Our target is a bacterial 2-amino-4-hydroxy-6-hydroxymethyldihydropteridine pyrophosphokinase, and we start from one small designed protein meant to bind it.

Target: MLKAYVALGANLGEPALQIEAALNRLAQLPETRLPARSRLYRSAPLGPAGQPDYCNAVAALETGLEPHALLDHLQAIERDAGRVRGERWGARYLDLDLLLHGDCRIDDERLKLPHPELANRVFVLQPLAEIAPALELPGHGPISARLAALPHWEIAPWA

Starting binder: RPAYEEEKARGRAQWLELFERDGEEALRQARESVARTPEGTLQYRFYRMIAAELARRLARLRAQ

A model of the two together, with the target as the first chain:
């Protein structure tokens, strides 16, 4: 099994509940365990007032699934989240992003690993640093140093 | 790579969508967002850029 990291985000409906449901689904994937998950975090979107806050989290997985097979499952979880709410394909009820899968480097039309925005988002790096504080970011060094160097982004625990 | 480019693009699109419905309201909200956001944050700089763009667009509409 290899270590993989998945970022979760939601800002429509009940975003915290959607992320918790997605975490449960991740823990039930074939050939997969979920040894760690971050707290839920809240941040404001950059859109007009009245837009819902984002809820973000990161999960650590130990998986035997190949990167594209894991991606297929992530996309199925995203699709089911929209279907369960009874709406047609909703815009962005739940986002699941594969950040890392072992030492894999992939750059094709469906999947880029490491995720190209991994080192560029406080709302990903903050929860990731909580569960993997010693992580070396490919091409960017220690996660704590990278997080300190990014432009300030307001983020807090969800609850 | 510049940080938060996807988030900024999404936010800008949402502001322009509001502008198409009501440009004066969009500008008012953008200026209010500047006023309530701490200086030195990315959000503050973003809202300032948005308010400036919306003001230019509104002026063009009024000039016809």
């Amino acid at each position: 099994m290899l270590k993989a990291y998945v970022a979760l985000g939601a800002n429509l409906g009940e975003p915290a509940l959607q992320i918790e449901a997605a975490l449960n689904r991740l823990a039930q994937l074939p050939e997969t365990r979920l040894p760690a998950r971050s707290r839920l975090y809240r941040s404001a979107p950059l859109g007009p007032a009245g837009q819902p806050d984002y809820c973000n989290a990161v999960a650590a997985l130990e998986t035997g699934l190949e990167p594209h097979a894991l991606l297929d499952h992530l996309q199925a979880i995203e699709r089911d989240a929209g279907r369960v709410r009874g709406e047609r394909w909703g815009a962005r009820y739940l986002d699941l992003d594969l950040l890392l899968h072992g030492d894999c480097r992939i750059d094709d039309e469906r999947l880029k690993l490491p995720h190209p925005e991994l080192a560029n988002r406080v709302f990903v790096l903050q929860p990731l640093a909580e569960i993997a504080p010693a992580l070396e970011l490919p091409g960017h060094g220690p996660i704590s140093a990278r997080l300190a160097a990014l432009p300030h982004w307001e983020i807090a625990p969800w609850a | 790579r510049p940080a938060y480019e996807e988030e900024k693009a999404r936010g800008r699109a949402q502001w322009l969508e509001l502008f198409e419905r009501d440009g004066e309201e969009a500008l008012r909200q953008a200026r209010e967002s500047v006023a309530r956001t701490p200086e030195g944050t990315l959000q503050y700089r973003f809202y300032r850029m948005i308010a400036a763009e919306l003001a230019r667009r509104l002026a063009r509409l009024r000039a016809q």

Every structure here is computed, and so is every verdict on binding: each rests on how a structure prediction model scored the interface, not on a measurement.

## Design 1: R1H

The first substitution, R1H, sat in the binder's N-terminal loop. Arg1 formed a salt bridge with the target's Glu117.

According to the structural model, R1H left binding to the target about the same, so the starting binder remained the current lead. His1 made no steady contact with the target. The lost salt bridge was probably worth little, perhaps because it sat at the very end of the chain.

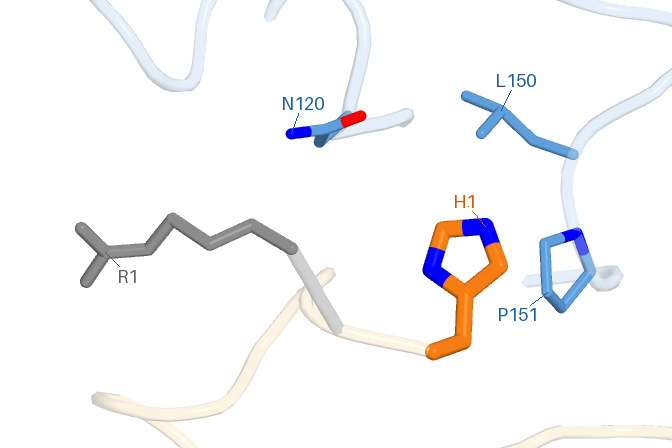
R1H near the target's Asn120, Leu150 and Pro151, with the old binder laid onto the new pose; the old side chain is gray, the new one orange and the target blue. Dashes in these pictures mark polar contacts in a single prediction; only those that persist from model to model count as bonds in the text.

## Design 2: L42F

Next came L42F, at the start of the binder's third helix. Leu42 lay against the target's Leu46, Pro151 and Trp153, and its backbone hydrogen-bonded with the backbone of the target's His152.

For L42F, compared with the current lead, predicted binding improved, and Phe42 was carried forward. It kept the backbone hydrogen bond and the contact with the target's Trp153, but no longer touched Leu46 or Pro151. With fewer neighbors than before, the contacts alone don't explain the gain.

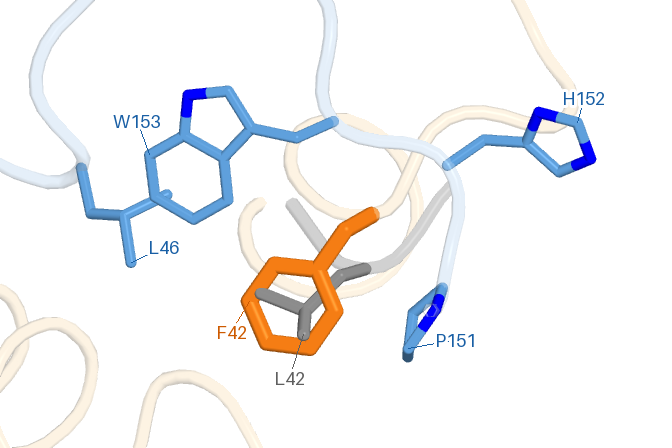
L42F beside the target's Leu46, Pro151, His152 and Trp153.

## Design 3: R1H

R1H came up again, now alongside Phe42. In this lead, Arg1 both packed against the target's Glu117 and formed a salt bridge with it.

With R1H introduced into the current lead, binding was predicted to stay essentially unchanged, and the lead stood. His1 again found no steady partner. Losing the charge pair seems to cost little in either background.

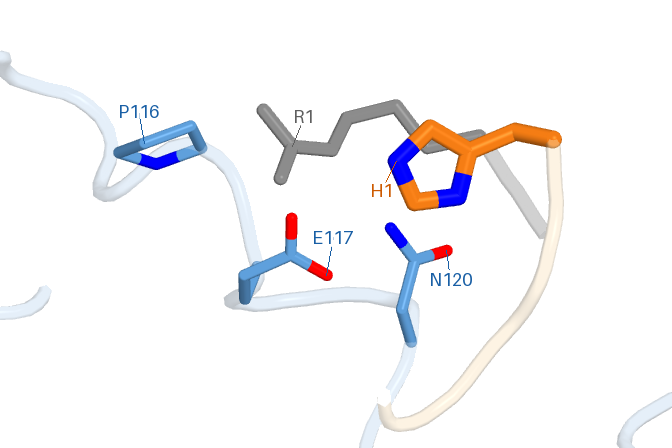
R1H near the target's Pro116, Glu117 and Asn120.

## Design 4: R36K + P38D

This design paired R36K, in the second helix, with P38D, in the loop after it. Arg36 only grazed the target's Ala49, while Pro38 rested on the target's Glu154.

According to the structural model, the pair left binding about the same, and the lead did not change. Neither Lys36 nor Asp38 touched the target. An aspartate would gain nothing from a glutamate neighbor, since both are negative, but the contact given up was apparently a minor one.

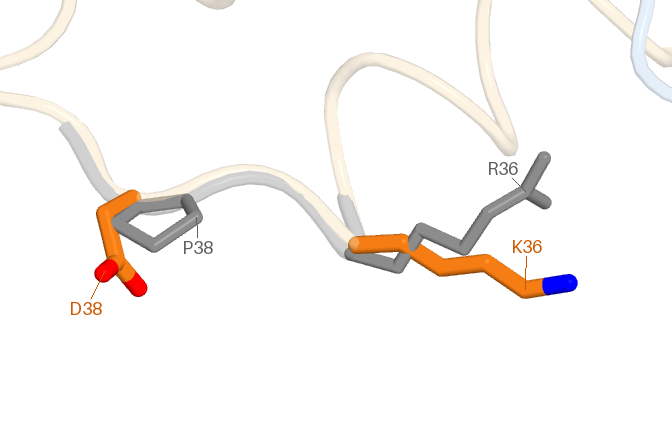
R36K and P38D, with the old binder laid onto the new pose and no target residue close enough to be drawn.

## Design 5: Y4F

Y4F removed a single hydroxyl group from the N-terminal loop. Tyr4 hydrogen-bonded to the backbone of the target's Val122 and Pro151, and its ring packed against Phe123, Pro151 and Trp153.

For Y4F, compared with the current lead, predicted binding got worse, so Tyr4 stayed. Phe4 still packed against the target's Val122, Pro151 and Trp153, but it formed no hydrogen bonds. Phenylalanine keeps the ring and lacks the hydroxyl, so the lost hydrogen bonds are the likely reason.

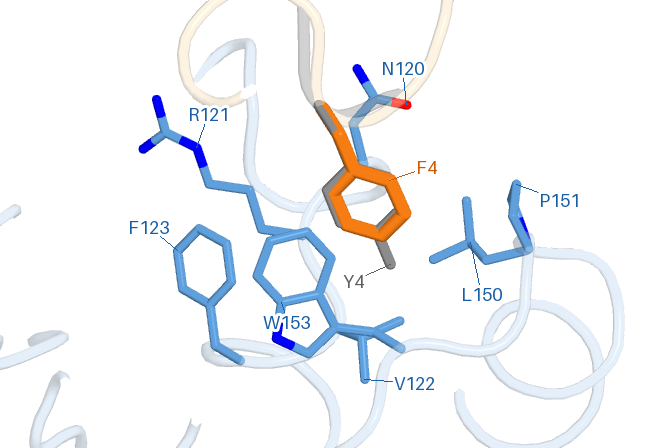
Y4F among the target's Asn120, Arg121, Val122, Phe123, Leu150, Pro151 and Trp153.

## Design 6: F46H + I50M

Here two substitutions in the third helix arrived together, F46H and I50M. The binder's Phe46 packed against the target's Leu46; Ile50 had no steady contact.

With both introduced into the current lead, binding was predicted to improve, and both were kept. His46 still packed against the target's Leu46, and Met50 touched nothing. Around them, the binder's Glu7, Lys8 and Phe42 all gained contact with that same leucine, which may have helped. The design can't tell us which substitution mattered.

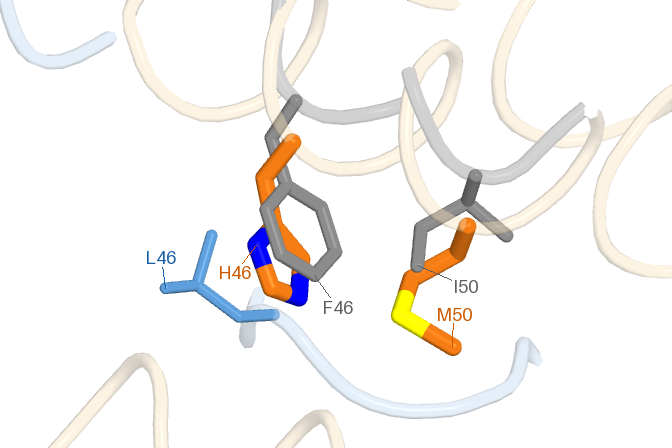
F46H and I50M near the target's Leu46.

## Design 7: R36I

R36I returned to the second helix, where Arg36 still only grazed the target's Ala49.

According to the structural model, R36I weakened binding to the target, and Arg36 was retained. Ile36 made no steady contact, and two contacts elsewhere disappeared: the binder's Ala3 with Pro151, and its Glu7 with Leu46. So slight a contact at Arg36 hardly accounts for the drop. Lysine had been tolerated here alongside P38D, so a positive charge may be what matters.

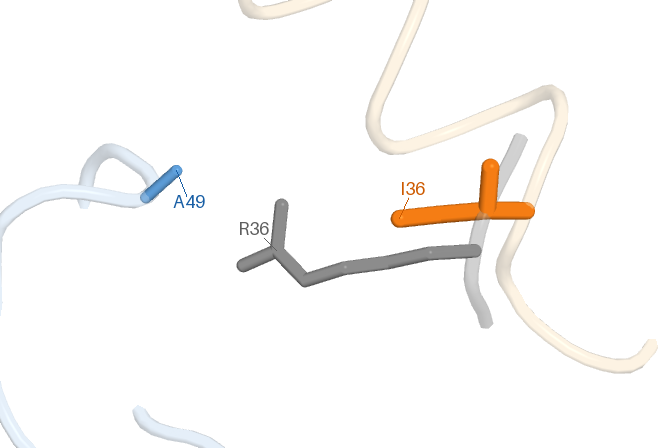
R36I near the target's Ala49.

## Design 8: Y4F + R45W

Y4F was tried once more, this time with R45W in the third helix. Tyr4 held its hydrogen bonds to the backbone of the target's Val122 and Pro151, and packed against Arg121, Phe123, Pro151 and Trp153. Arg45 was only marginally in reach of Pro151.

For this pair, compared with the current lead, predicted binding deteriorated, and neither was adopted. Phe4 kept much of its packing but again lost the hydrogen bonds, while Trp45 touched nothing on the target. That fits the earlier Y4F result, though any share belonging to R45W can't be separated.

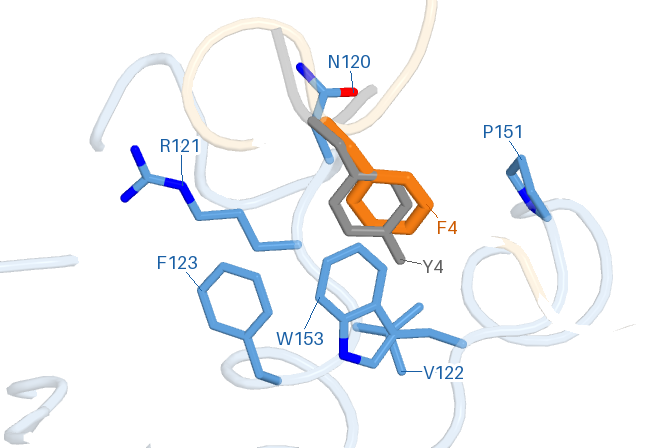
Y4F among the target's Asn120, Arg121, Val122, Phe123, Pro151 and Trp153.

## Design 9: E7Q + H46M

This design joined E7Q, in the first helix, to H46M, in the third. Glu7 formed a salt bridge with the target's Arg121 and packed against Leu46, Phe123 and Trp153. The binder's His46 packed against the target's Leu46.

With the pair introduced into the current lead, binding was predicted to be far weaker, and the lead was unchanged. Gln7 kept only its contact with Trp153, while Met46 stayed on Leu46. Glutamine carries no charge to pair with Arg121, a likely part of the loss, but the two substitutions were not tested apart here.

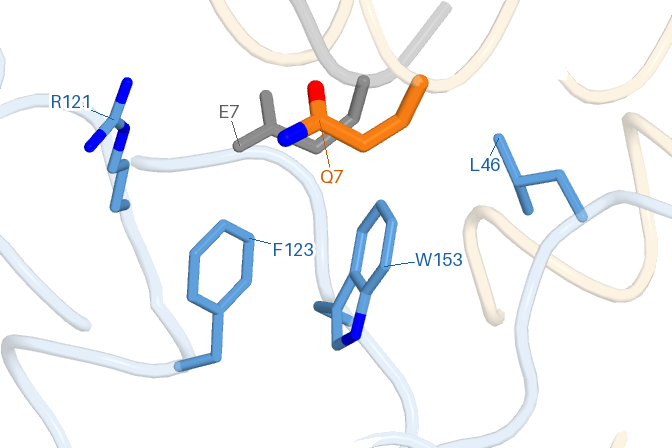
E7Q among the target's Leu46, Arg121, Phe123 and Trp153.

## Design 10: Y47N

Y47N fell in the third helix. Tyr47 hydrogen-bonded to the backbone of the target's Pro45 and packed against Leu46.

According to the structural model, Y47N weakened binding to the target, and Tyr47 stayed. Asn47 had no steady contact at all. Asparagine is smaller and has no aromatic ring, so it probably could not replace either interaction.

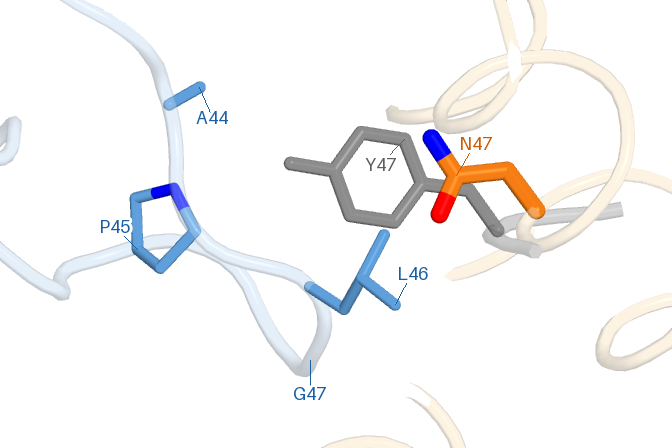
Y47N near the target's Ala44, Pro45, Leu46 and Gly47.

## Design 11: W15F + L18A

Two first-helix substitutions came next, W15F and L18A. Trp15 hydrogen-bonded to the backbone of the target's Leu46 and packed against Gly47 and Pro48; Leu18 also packed against Pro48.

For W15F + L18A, compared with the current lead, predicted binding got worse, and both original residues were kept. Phe15 still covered Gly47 and Pro48 but lost the hydrogen bond, and Ala18 hardly reached Pro48. Both losses plausibly contributed; this design can't divide the blame.

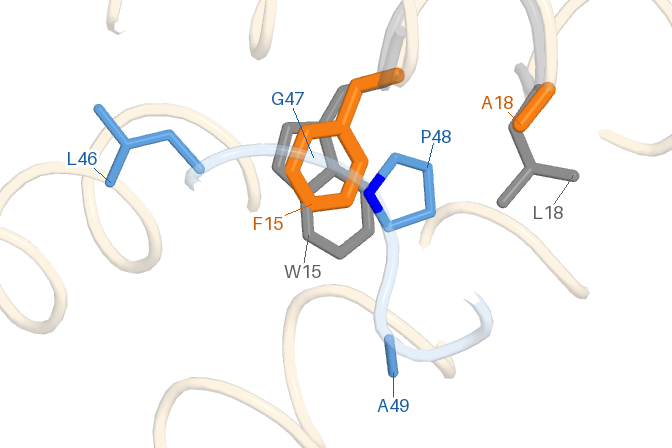
W15F and L18A near the target's Leu46, Gly47, Pro48 and Ala49.

## Design 12: A3I

A3I went into the N-terminal loop, where Ala3 packed against the target's Pro151.

With A3I introduced into the current lead, binding was predicted to improve, and Ile3 was carried forward. It packed against both Asn120 and Pro151. The larger hydrophobic side chain likely covers more of the target, even though the binder's Glu7 and Thr41 lost some contacts elsewhere.

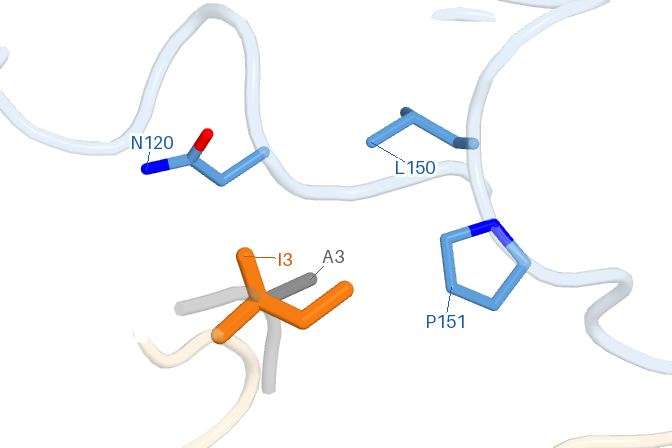
A3I near the target's Asn120, Leu150 and Pro151.

## Design 13: W15V

W15V revisited Trp15, which still hydrogen-bonded to the backbone of the target's Leu46 and packed against Gly47 and Pro48.

According to the structural model, W15V weakened binding severely, and Trp15 remained. The model could not place this variant on the target with confidence, so there are no new contacts to read. Valine is much smaller and cannot form that side-chain hydrogen bond, which probably explains much of the loss.

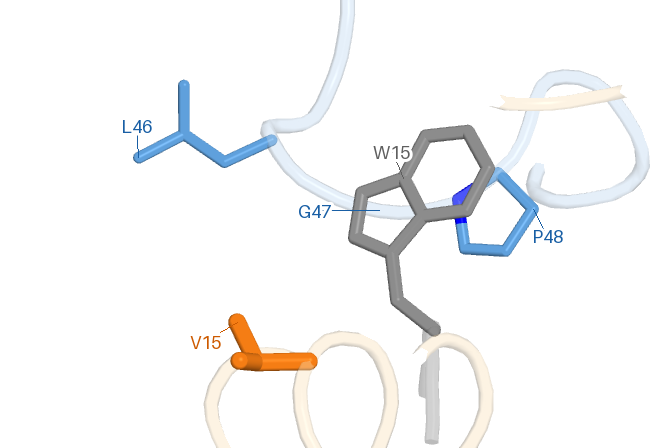
W15V, laid onto the earlier design's pose, near the target's Leu46, Gly47 and Pro48.

## Design 14: F42V + R45F

F42V and R45F were both in the third helix. Phe42 packed against the target's Leu46 and Trp153 and shared a backbone hydrogen bond with His152. Arg45 only skimmed Pro151.

For this pair, compared with the current lead, predicted binding held about level, and the lead was retained. Val42 packed against Pro151 and Trp153 and kept the backbone hydrogen bond; Phe45 touched nothing. Valine is also hydrophobic, which may be why the swap was tolerated, though the two effects remain entangled.

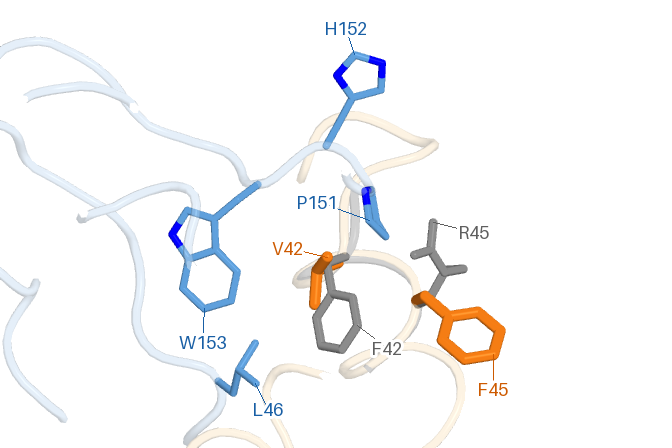
F42V and R45F near the target's Leu46, Pro151, His152 and Trp153.

## Design 15: E7I

E7I tested position 7 alone. Glu7 formed a salt bridge with the target's Arg121 and packed against Phe123.

With E7I introduced into the current lead, binding was predicted to be far weaker, and Glu7 stayed. Ile7 actually packed against more residues: Leu46, Phe123 and Trp153. But it has no charge to offer Arg121, and the binder's neighboring Glu6 lost its own salt bridge there too. Those losses likely outweighed the added packing.

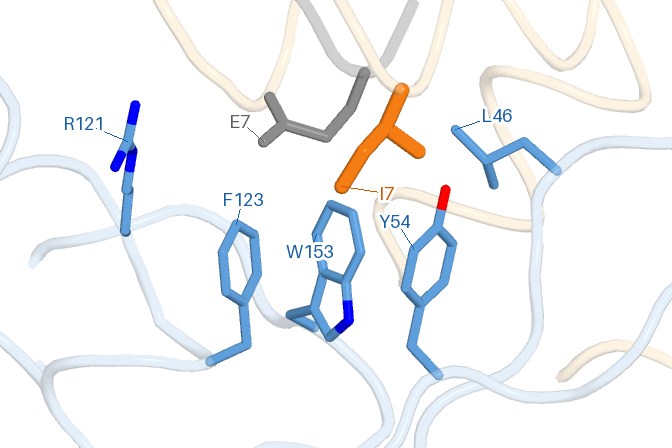
E7I among the target's Leu46, Tyr54, Arg121, Phe123 and Trp153.

## Design 16: P38R

P38R changed the loop residue that packed against the target's Glu154.

According to the structural model, P38R left binding about the same, and the lead stood. Arg38 only brushed Glu154 and, despite its opposite charge, formed no salt bridge. That may be why the new charge brought no benefit.

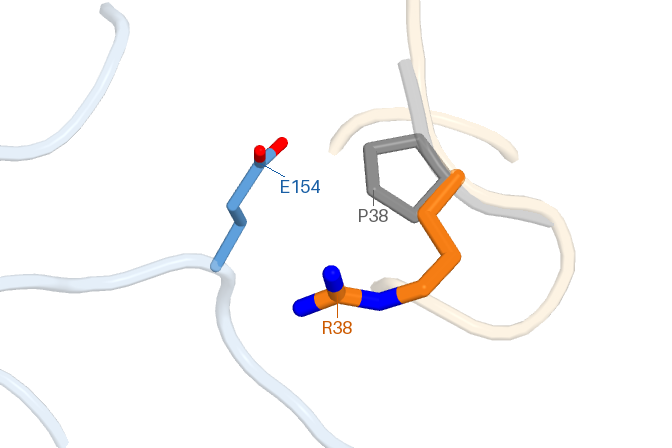
P38R near the target's Glu154.

## Design 17: R45H

R45H replaced Arg45, which still lay at the edge of contact with the target's Pro151.

For R45H, compared with the current lead, predicted binding was about unchanged, and Arg45 was kept. His45 had no steady contact. There was little interaction to lose here.

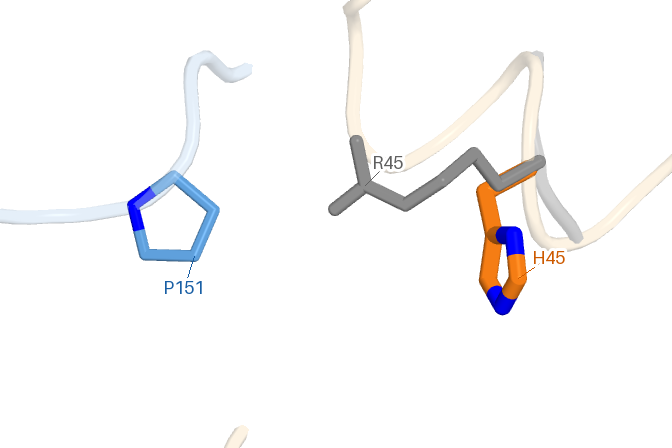
R45H near the target's Pro151.

## Design 18: G11L

G11L placed a side chain on the first helix where there had been none. Gly11 came just close enough to touch the target's Leu46 and Gly47.

With G11L introduced into the current lead, binding was predicted to be far weaker, and Gly11 remained. Leu11 packed against Leu46, but the whole binder shifted, and Ile3 lost both Asn120 and Pro151. The likely reason is size: there seems to be no room for a bulky side chain.

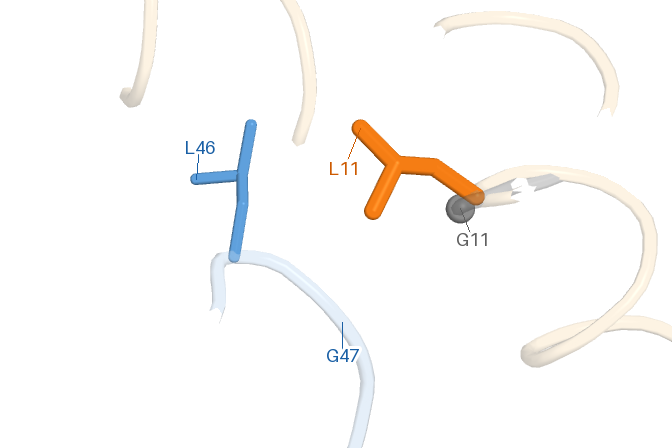
G11L near the target's Leu46 and Gly47, with the old binder laid onto the new pose.

## Where the lead ended up

The best design carried A3I, L42F, F46H and I50M, and its predicted binding was far better than the starting binder's.

Final binder: RPIYEEEKARGRAQWLELFERDGEEALRQARESVARTPEGTFQYRHYRMMAAELARRLARLRAQ

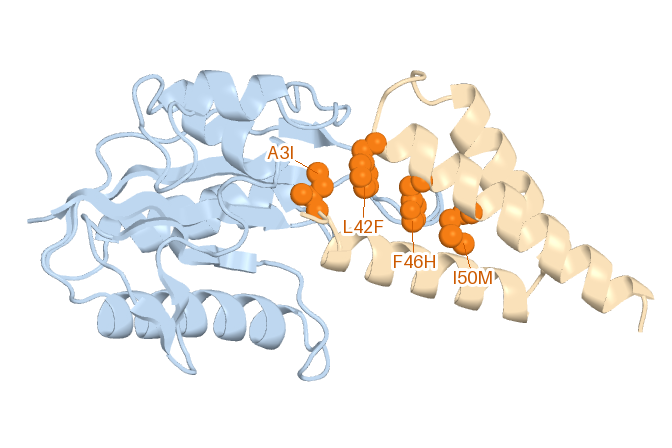
The whole final complex, with the target pale blue, the binder pale orange and the side chains that differ from the start as orange spheres.

## What this target wants from a binder

The predictions favor a negative charge at position 7, facing the target's Arg121; extra hydrophobic packing did not make up for losing it. They favor tyrosine at position 4, where the ring alone was not enough, and at position 47, where asparagine lost every contact. Tryptophan at 15 looks central: it covers Gly47 and Pro48 and hydrogen-bonds to the backbone of Leu46. Leu18 may support it, but was only tested together with W15F.

At position 3, a larger hydrophobic residue was favored over alanine. Position 42 wants a hydrophobic side chain against Trp153; phenylalanine beat leucine, but valine, tested with R45F, did about as well. Histidine at 46 came in with Met50, so its own value is unproven.

Position 11 should stay small. Positions 1, 38 and 45 offer little to gain from the changes tried, and at 36 isoleucine is best avoided. The broad lesson is to keep the specific hydrogen bonds and the charge facing Arg121, and to add hydrophobic bulk only where the target has room for it.